# Tuning a nanobody against acyl carrier protein

The target is an acyl carrier protein from Alphaproteobacteria: METVDQEVRSRISAALQEIVGRPVAVADETDIVNDLGLDSLAIMNFVMALEDEYDISMPLDRMAEVQTVGDLVRTIEELRGDSRK

The starting nanobody, numbered sequentially rather than by an antibody scheme, is: DVQLVESGGGLVQAGGSLGLSCAASGTTSIALLMGWYRQAPGKQREMVATSLLGFPLQYADSAKGRFTISRDNAKNTVYLQMNSLKPEDTAVYYCNYLARTSSGRKKVYWGQGTQVTVSS

Folding the sequences together gives this model.
């Protein structure tokens, strides 16, 4: 049974593979910038696409703290859940 | 409404310099991202330089060492100093501005563009 966490991970993985243009191994520990070679423009477009997909708004300080795929999943789930942390 | 006003474009000889500026009005928010992009005839628009708050400045390889981006957050203004210009730099230069909307989402705004022409 796929959990909400696994659904978000699958969407993130698919979006990253589309941006990178090749198959990539994506794990929670994957560093979005250093492991995937994304520049700041690609990252911003990726974040904006996820904001649209999940109908969320990612604060600047949360964006600056996100480094890995796992960080991003956690952040999306928190923002979707109508919780403030 | 947010409005972007570019200035500084024009005709210059190869090897010369131009300074571009772009001021954002109609907002009280400090921009998250301000940047310069360009589009030459028959090519896709490309990034030249960007300033993202909290991150190092970013330059296209073609701009490194010749172009300098800077910003004045109090004026919501971004600048591009272009030195050692080449005919290949001929393009329409656009500024952009990314900030939060009232809903808390992010939106990118684009200027109308300014022509830079570098003659040989």
């Amino acid at each position: 049974m796929e959990t909400v966490d696994q659904e978000v991970r699958s969407r993130i993985s698919a979006a990253l593979q589309e941006i990178v243009g090749r198959p990539v191994a994506v794990a929670d520990e994957t560093d979005i910038v250093n492991d995937l070679g994304l520049d700041s423009l690609a990252i911003m477009n990726f974040v904006m696409a996820l904001e649209d997909e999940y109908d969320i708004s990612m604060p600047l300080d949360r964006m600056a703290e996100v480094q890995t795929v796992g960080d991003l999943v956690r952040t999306i789930e928190e923002l979707r859940g109508d919780s403030r942390k | 409404d947010v409005q972007l006003v570019e200035s500084g474009g024009g005709l210059v000889q190869a090897g010369g310099s131009l300074g571009l500026s772009c001021a954002a009005s109609g907002t009280t928010s400090i921009a998250l991202l301000m940047g310069w992009y360009r589009q030459a005839p028959g090519k896709q628009r490309e990034m030249v330089a960007t300033s993202l708050l909290g991150f190092p400045l970013q330059y296209a390889d073609s701009a490194k060492g010749r172009f300098t981006i800077s910003r004045d957050n109090a004026k919501n203004t971004v600048y591009l100093q272009m030195n050692s210009l080449k005919p290949e730099d001929t393009a329409v230069y656009y500024c952009n501005y990314l900030a939060r909307t009232s809903s808390g989402r992010k939106k990118v705004y684009w200027g109308q563009g300014t022509q830079v022409t570098v003659s040989s």

Every structure and binding verdict here is computed, not measured.

## The CDR2 and CDR3 loops

What does p.Leu52Ile do in the nanobody's CDR2?

Result: The swap is predicted to diminish binding. It moves a side-chain branch closer to the backbone, but neither design docks convincingly, so contacts offer no explanation.

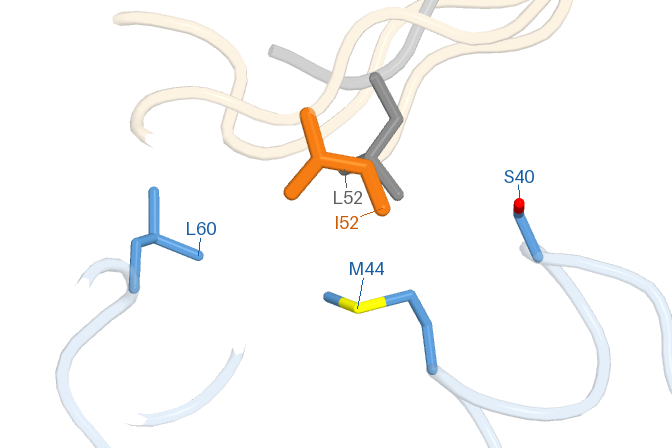
The p.Leu52Ile swap with target Ser40, Met44 and Leu60; in close-ups, old side chains are gray, new ones orange and target residues blue. Each close-up shows one of several predicted models, with close polar atoms joined by dashes; the text counts only contacts that most of the models share.

How do p.Arg105Asp and p.Lys106Val fare together in CDR3?

Result: The predicted effect is negative. Losing two positive charges and adding a negative one may suit this acidic target poorly, though there is no reliable pose to check.

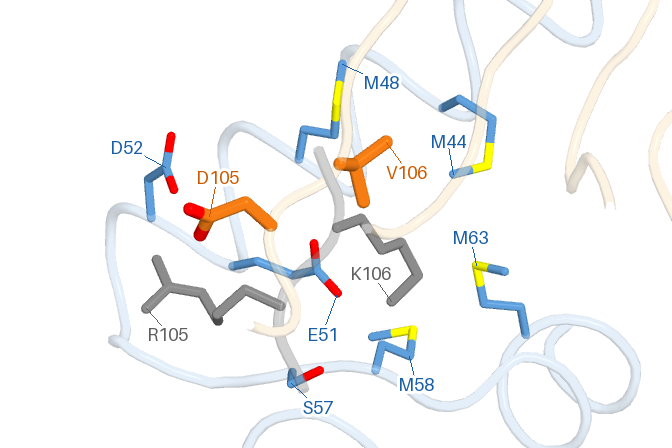
The p.Arg105Asp and p.Lys106Val swaps with target Met44, Met48, Glu51, Asp52, Ser57, Met58 and Met63.

What about p.Arg100Lys, p.Gly104Asn and p.Arg105Pro, all in CDR3?

Result: Predicted binding is essentially unchanged. The swaps should restrict the loop's flexibility, but its placement stays uncertain, and the starting design remains the incumbent, or best so far.

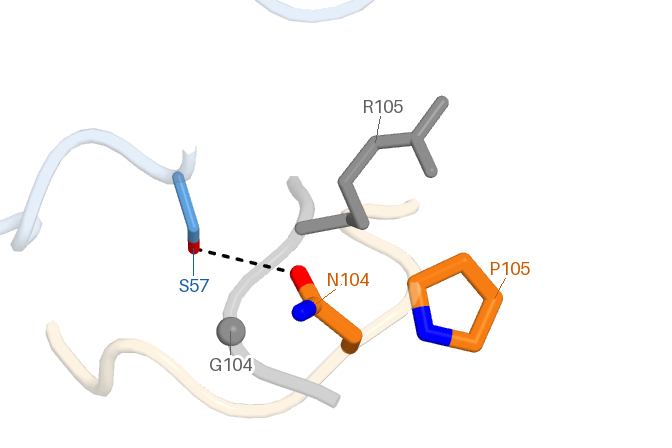
The p.Gly104Asn and p.Arg105Pro swaps with target Ser57, the old binder laid onto the new pose.

What comes of pairing p.Phe55Val in CDR2 with p.Leu98Phe in CDR3?

Result: The pair is predicted to diminish binding. One loop loses an aromatic ring and the other gains one, with no trustworthy pose to show which matters.

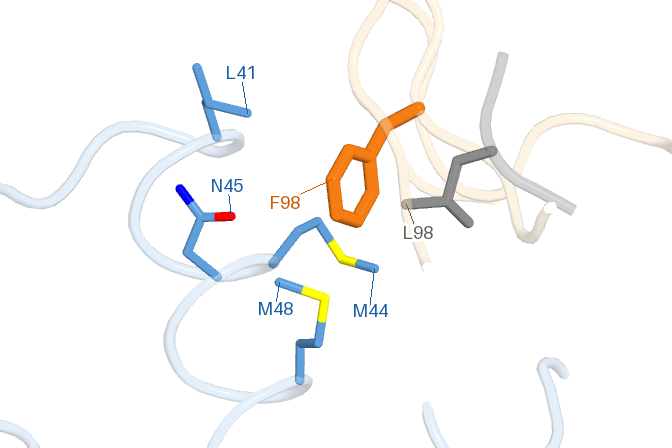
The p.Leu98Phe swap with target Leu41, Met44, Asn45 and Met48.

And p.Gln58Asn in CDR2 with p.Lys106Val?

Result: This step has a negative predicted effect. It shortens an amide side chain and removes a charge, while the docking remains too uncertain to interpret.

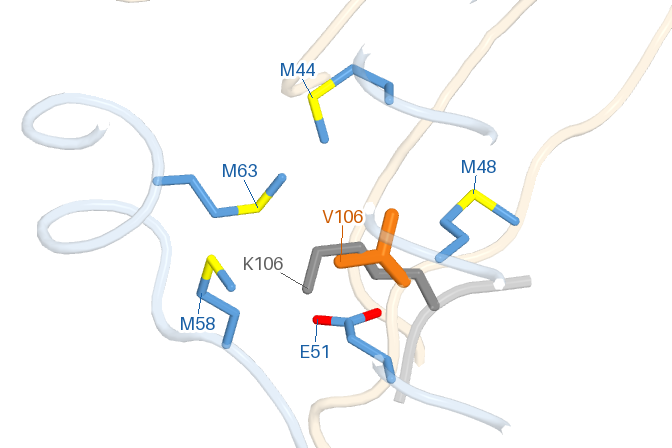
The p.Lys106Val swap with target Met44, Met48, Glu51, Met58 and Met63.

What does p.Ala99Met do in CDR3?

Result: It is predicted to boost binding, and this design becomes the incumbent. A credible pose emerges, yet the nanobody's Met99 makes no consistent contact with the target. The longer side chain may support the loop's shape instead.

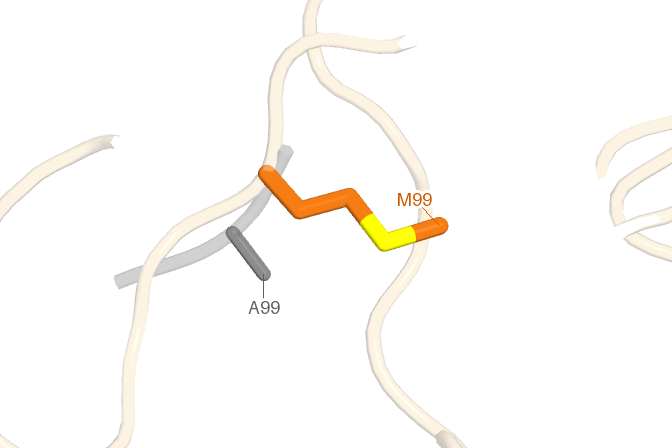
The p.Ala99Met swap, with no target residue near enough to draw.

## CDR1 and its neighboring loops

How does p.Leu33Ile fare in CDR1?

Result: The predicted effect is negative. The nanobody's Leu33 rests against target Ser40, whereas with isoleucine the complex has no dependable pose. Branching next to the backbone may fit this particular arrangement poorly.

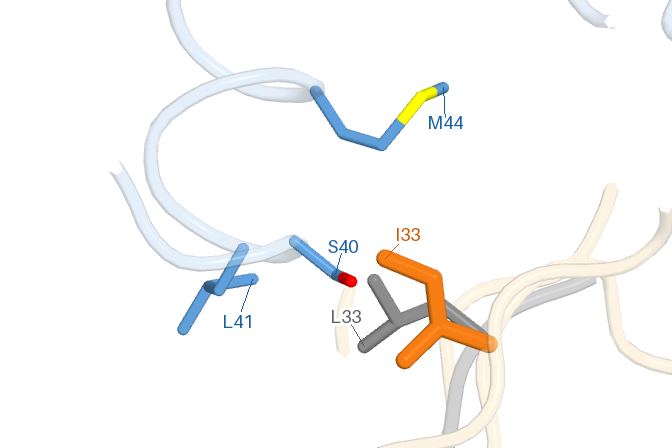
The p.Leu33Ile swap with target Ser40, Leu41 and Met44.

What follows from p.Leu53Val in CDR2?

Result: Predicted binding holds about level, and the incumbent stays. Valine packs against target Leu60, which leucine only grazes. Possibly offsetting that, the nanobody's Leu98, Gly104 and Arg105 lose contacts with target Met48, Ser57 and Asp55, respectively.

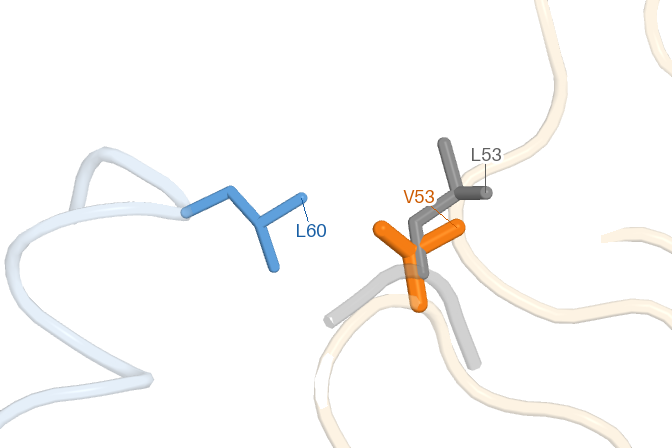
The p.Leu53Val swap with target Leu60.

What does p.Arg100Pro do in CDR3?

Result: Proline is predicted to boost binding and is carried forward. Neither residue touches the target consistently, so the benefit may come from stiffening the loop. The nanobody's Phe55 gains packing with target Leu60, and its Arg105 with target Ile56, although its Gly104 loses a backbone hydrogen bond to target Ser57.

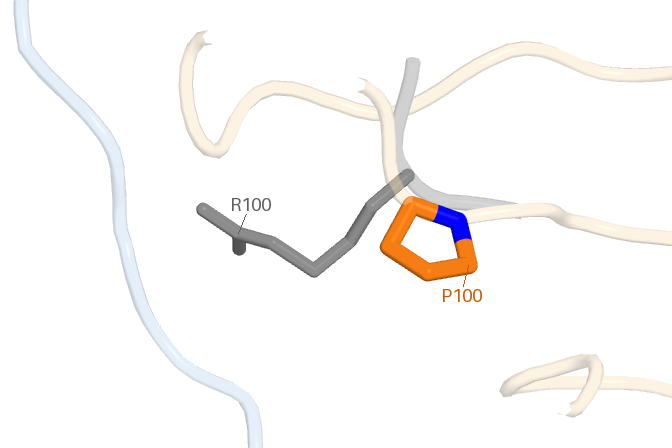
The p.Arg100Pro swap, with no target residue near enough to draw.

How do p.Leu52Ile, p.Phe55Arg and p.Lys106Asn work together?

Result: The predicted effect is neutral, so none is kept. The pose shifts. Nanobody position 52 trades packing on target Ser40, Met44 and Leu60 for a glancing touch of Ile43. The new Arg55 leaves target Leu60 and Ala64 for a salt bridge to Asp31, packing on Val33 and a hydrogen bond to the Gln67 backbone.

The new Asn106 hydrogen-bonds to target Glu51 where lysine forms a salt bridge, and loses lysine's packing on target Met44 and Met48. CDR1 gains hydrophobic contacts, while three nanobody residues let go of target Asp39. Gains and losses seem to cancel.

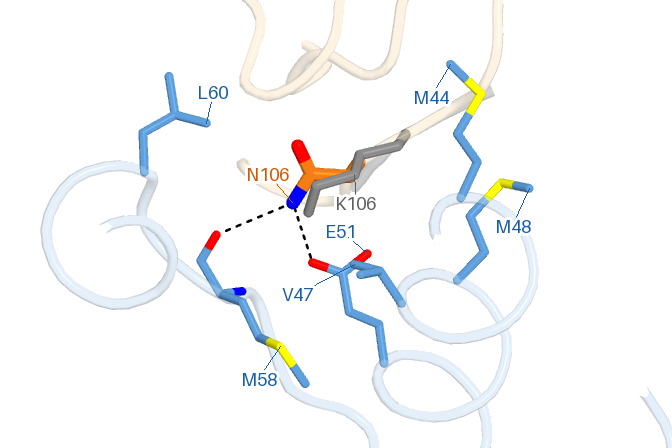
The p.Lys106Asn swap with target Met44, Val47, Met48, Glu51, Met58 and Leu60.

What happens when p.Leu33Ile accompanies p.Phe55Arg?

Result: The combination is predicted to boost binding, giving a new incumbent. The pose shifts again, and nanobody position 33 moves from target Ser40 to the hydrophobic helix residues Ile43 and Met44. The new Arg55 gives up target Leu60 and Ala64 to pair with Asp31 and lie against Val33.

Elsewhere, the nanobody's Leu32, Thr50 and Asn96 gain packing on target Met63, Ser40 and Met44, respectively, while two contacts with target Asp39 and one with Ser40 disappear. Isoleucine may suit the shifted pose better than the earlier one, but neither swap can take sole credit.

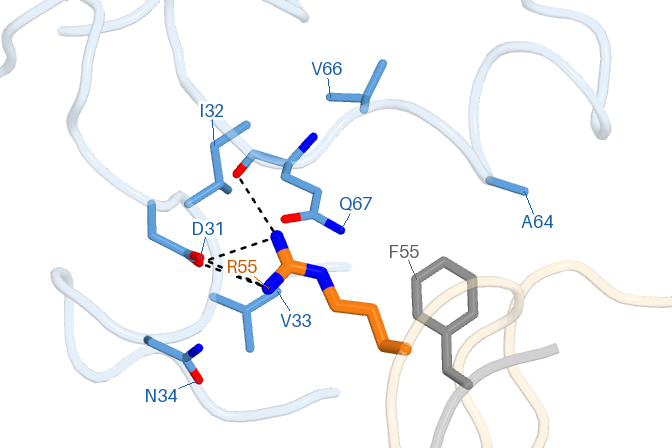
The p.Phe55Arg swap with target Asp31, Ile32, Val33, Asn34, Ala64, Val66 and Gln67.

## CDR3 and CDR2 at the edges of the site

What does p.Lys106Val do by itself?

Result: It is predicted to diminish binding sharply. The nanobody's Lys106 holds target Glu51 through a salt bridge, packing and a backbone hydrogen bond, and also hydrogen-bonds to the backbone of target Met58. With valine, no reliable pose remains. Its side chain cannot donate a hydrogen bond, which this spot appears to need.

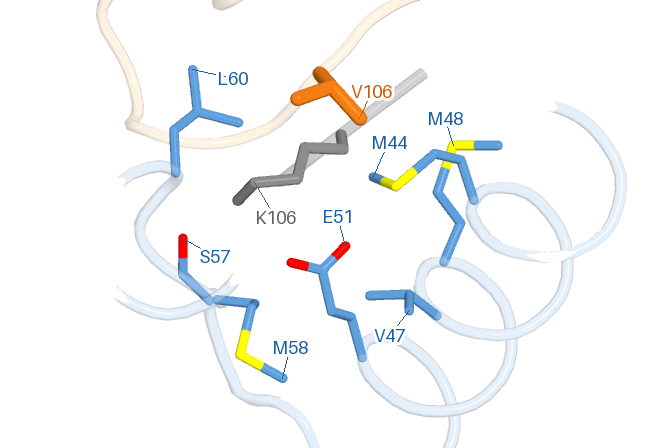
The p.Lys106Val swap with target Met44, Val47, Met48, Glu51, Ser57, Met58 and Leu60.

How does p.Leu52Ile fare on the current incumbent?

Result: The predicted effect is positive, and the swap is kept. Isoleucine packs against target Val33, which leucine merely brushes, and the nanobody's framework Tyr37 regains a hydrogen bond to target Asp39. Given this swap's earlier showing, its value probably depends on a pose that brings that hydrophobic partner within reach.

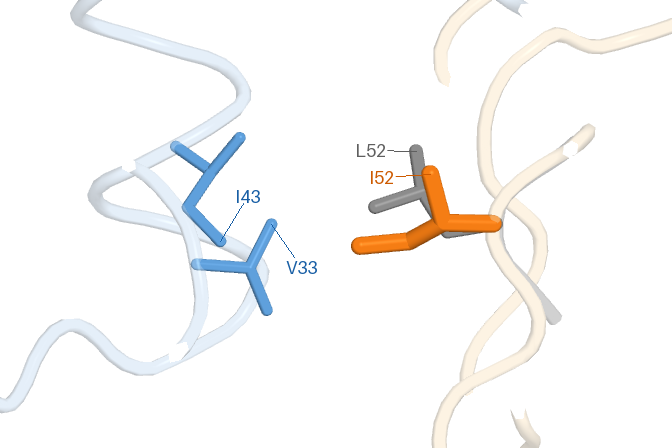
The p.Leu52Ile swap with target Val33 and Ile43.

What about p.Lys106Asn alone?

Result: Asparagine is predicted to diminish binding. It preserves the hydrogen bonding to target Glu51 and Met58 but cannot form the salt bridge, a plausible cost. The nanobody's Tyr37 also loses target Asp39, and its Leu53 replaces its Pro100 against target Leu60.

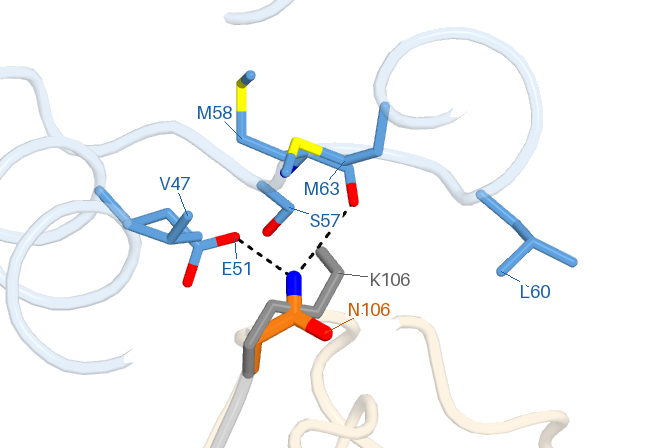
The p.Lys106Asn swap with target Val47, Glu51, Ser57, Met58, Leu60 and Met63.

And p.Leu53Val in this setting?

Result: The step has a negative predicted effect. Valine packs on target Leu60 and Ala64, where leucine only skims Ala64, and the nanobody's Met47 picks up target Asp39. Its Pro100 loses target Leu60, but the contacts do not clearly explain the decline.

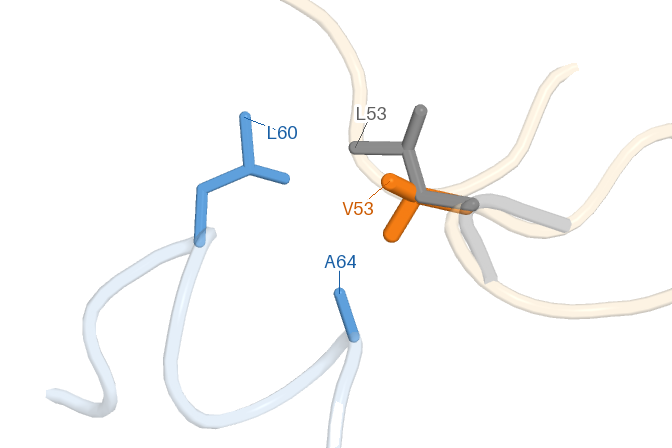
The p.Leu53Val swap with target Leu60 and Ala64.

What does the charge reversal p.Arg105Asp do in CDR3?

Result: The reversal is predicted to diminish binding. The nanobody's Arg105 forms salt bridges with target Asp52 and Asp55, packs along Glu51, Asp55 and Ile56, and hydrogen-bonds to Ser57 and the Ile56 backbone. Aspartate keeps only the Ser57 bond, and the nanobody's Lys106 loses its backbone bond to target Glu51. A short, negative side chain is likely repelled by this acidic patch.

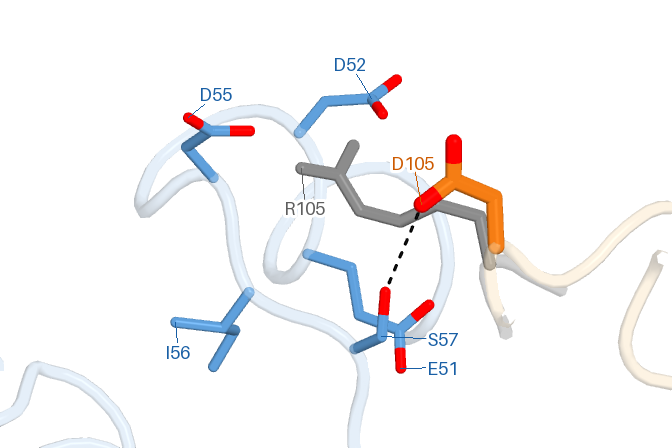
The p.Arg105Asp swap with target Glu51, Asp52, Asp55, Ile56 and Ser57.

## The loops over the target's helices

What comes of combining p.Leu53Val in CDR2 with p.Asn96Val and p.Lys106Asn in CDR3?

Result: Together they are predicted to boost binding, and all three join the incumbent. The nanobody's Val53 now packs on target Leu60, Met63 and Ala64. Its Val96 meets target Met44, as asparagine does, but is a more natural partner for a greasy side chain. Its Asn106 gives up the salt bridge while keeping hydrogen bonds to target Glu51 and Met58. The nanobody's Ile33 and Pro100 lose target Ile43 and Leu60, respectively.

Two of these swaps are unfavorable individually, so p.Asn96Val is tempting to credit. It is never tested alone, however, and the gain may depend on the combination.

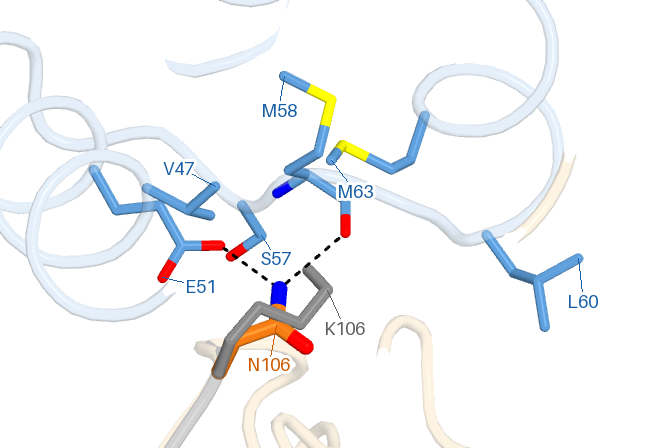
The p.Lys106Asn swap with target Val47, Glu51, Ser57, Met58, Leu60 and Met63.

What does p.Ile33Phe do in CDR1?

Result: The predicted effect is strongly negative. Phenylalanine reaches target Ile43 as well as Met44, but the nanobody's Tyr37 and Thr50 lose their hydrogen bonds to target Asp39 and Ser40, respectively. The bulky ring may push those polar partners apart.

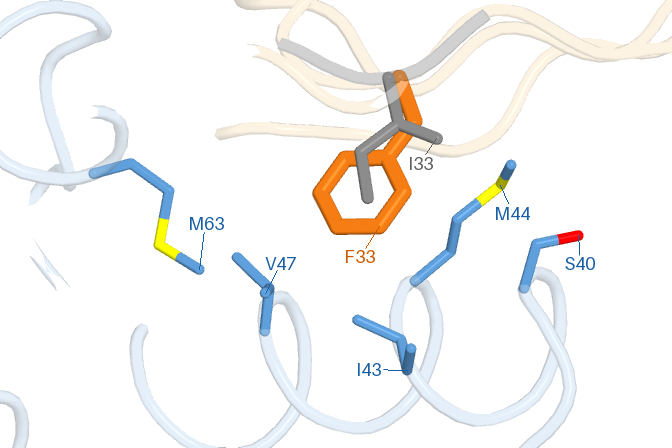
The p.Ile33Phe swap with target Ser40, Ile43, Met44, Val47 and Met63.

## What this target wants

The best design overall carries p.Leu33Ile, p.Leu52Ile, p.Leu53Val, p.Phe55Arg, p.Asn96Val, p.Ala99Met, p.Arg100Pro and p.Lys106Asn. It has a confidently modelled interface and far better predicted binding than the start.

Its sequence is: DVQLVESGGGLVQAGGSLGLSCAASGTTSIALIMGWYRQAPGKQREMVATSIVGRPLQYADSAKGRFTISRDNAKNTVYLQMNSLKPEDTAVYYCVYLMPTSSGRNKVYWGQGTQVTVSS

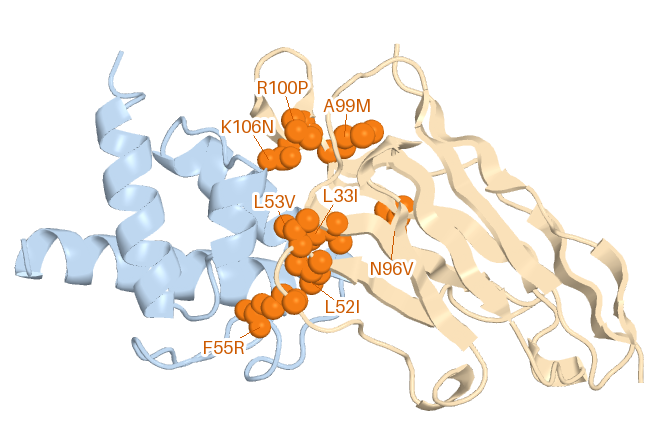
The whole final complex, with the target pale blue, the binder pale orange and side chains that differ from the start as orange spheres.

The predictions favor aliphatic side chains over the target's hydrophobic helices. Nanobody Ile33, Val96, Leu98 and Val108 gather around target Met44, with the latter two also covering Met48. Nanobody Ile30, Leu32 and Val53 cover target Leu60, and framework Trp110 rests on target Leu41.

Around that core, they favor polar partners. Nanobody Arg55 pairs with target Asp31, and Arg105 with target Asp52 and Asp55. Position 106 needs a hydrogen-bond donor for target Glu51 and the Met58 backbone: lysine, or asparagine alongside Val53 and Val96. Nanobody Tyr37 and Thr50 supply hydrogen bonds around target Asp39 and Ser40. Away from steady contact, Met99 and Pro100 are favored, perhaps for shaping CDR3.

The predictions argue against phenylalanine at nanobody position 33, aspartate at 105 and valine at 106. They also caution against judging a swap by its own contacts, since extra packing at one position can come with lost bonds at another.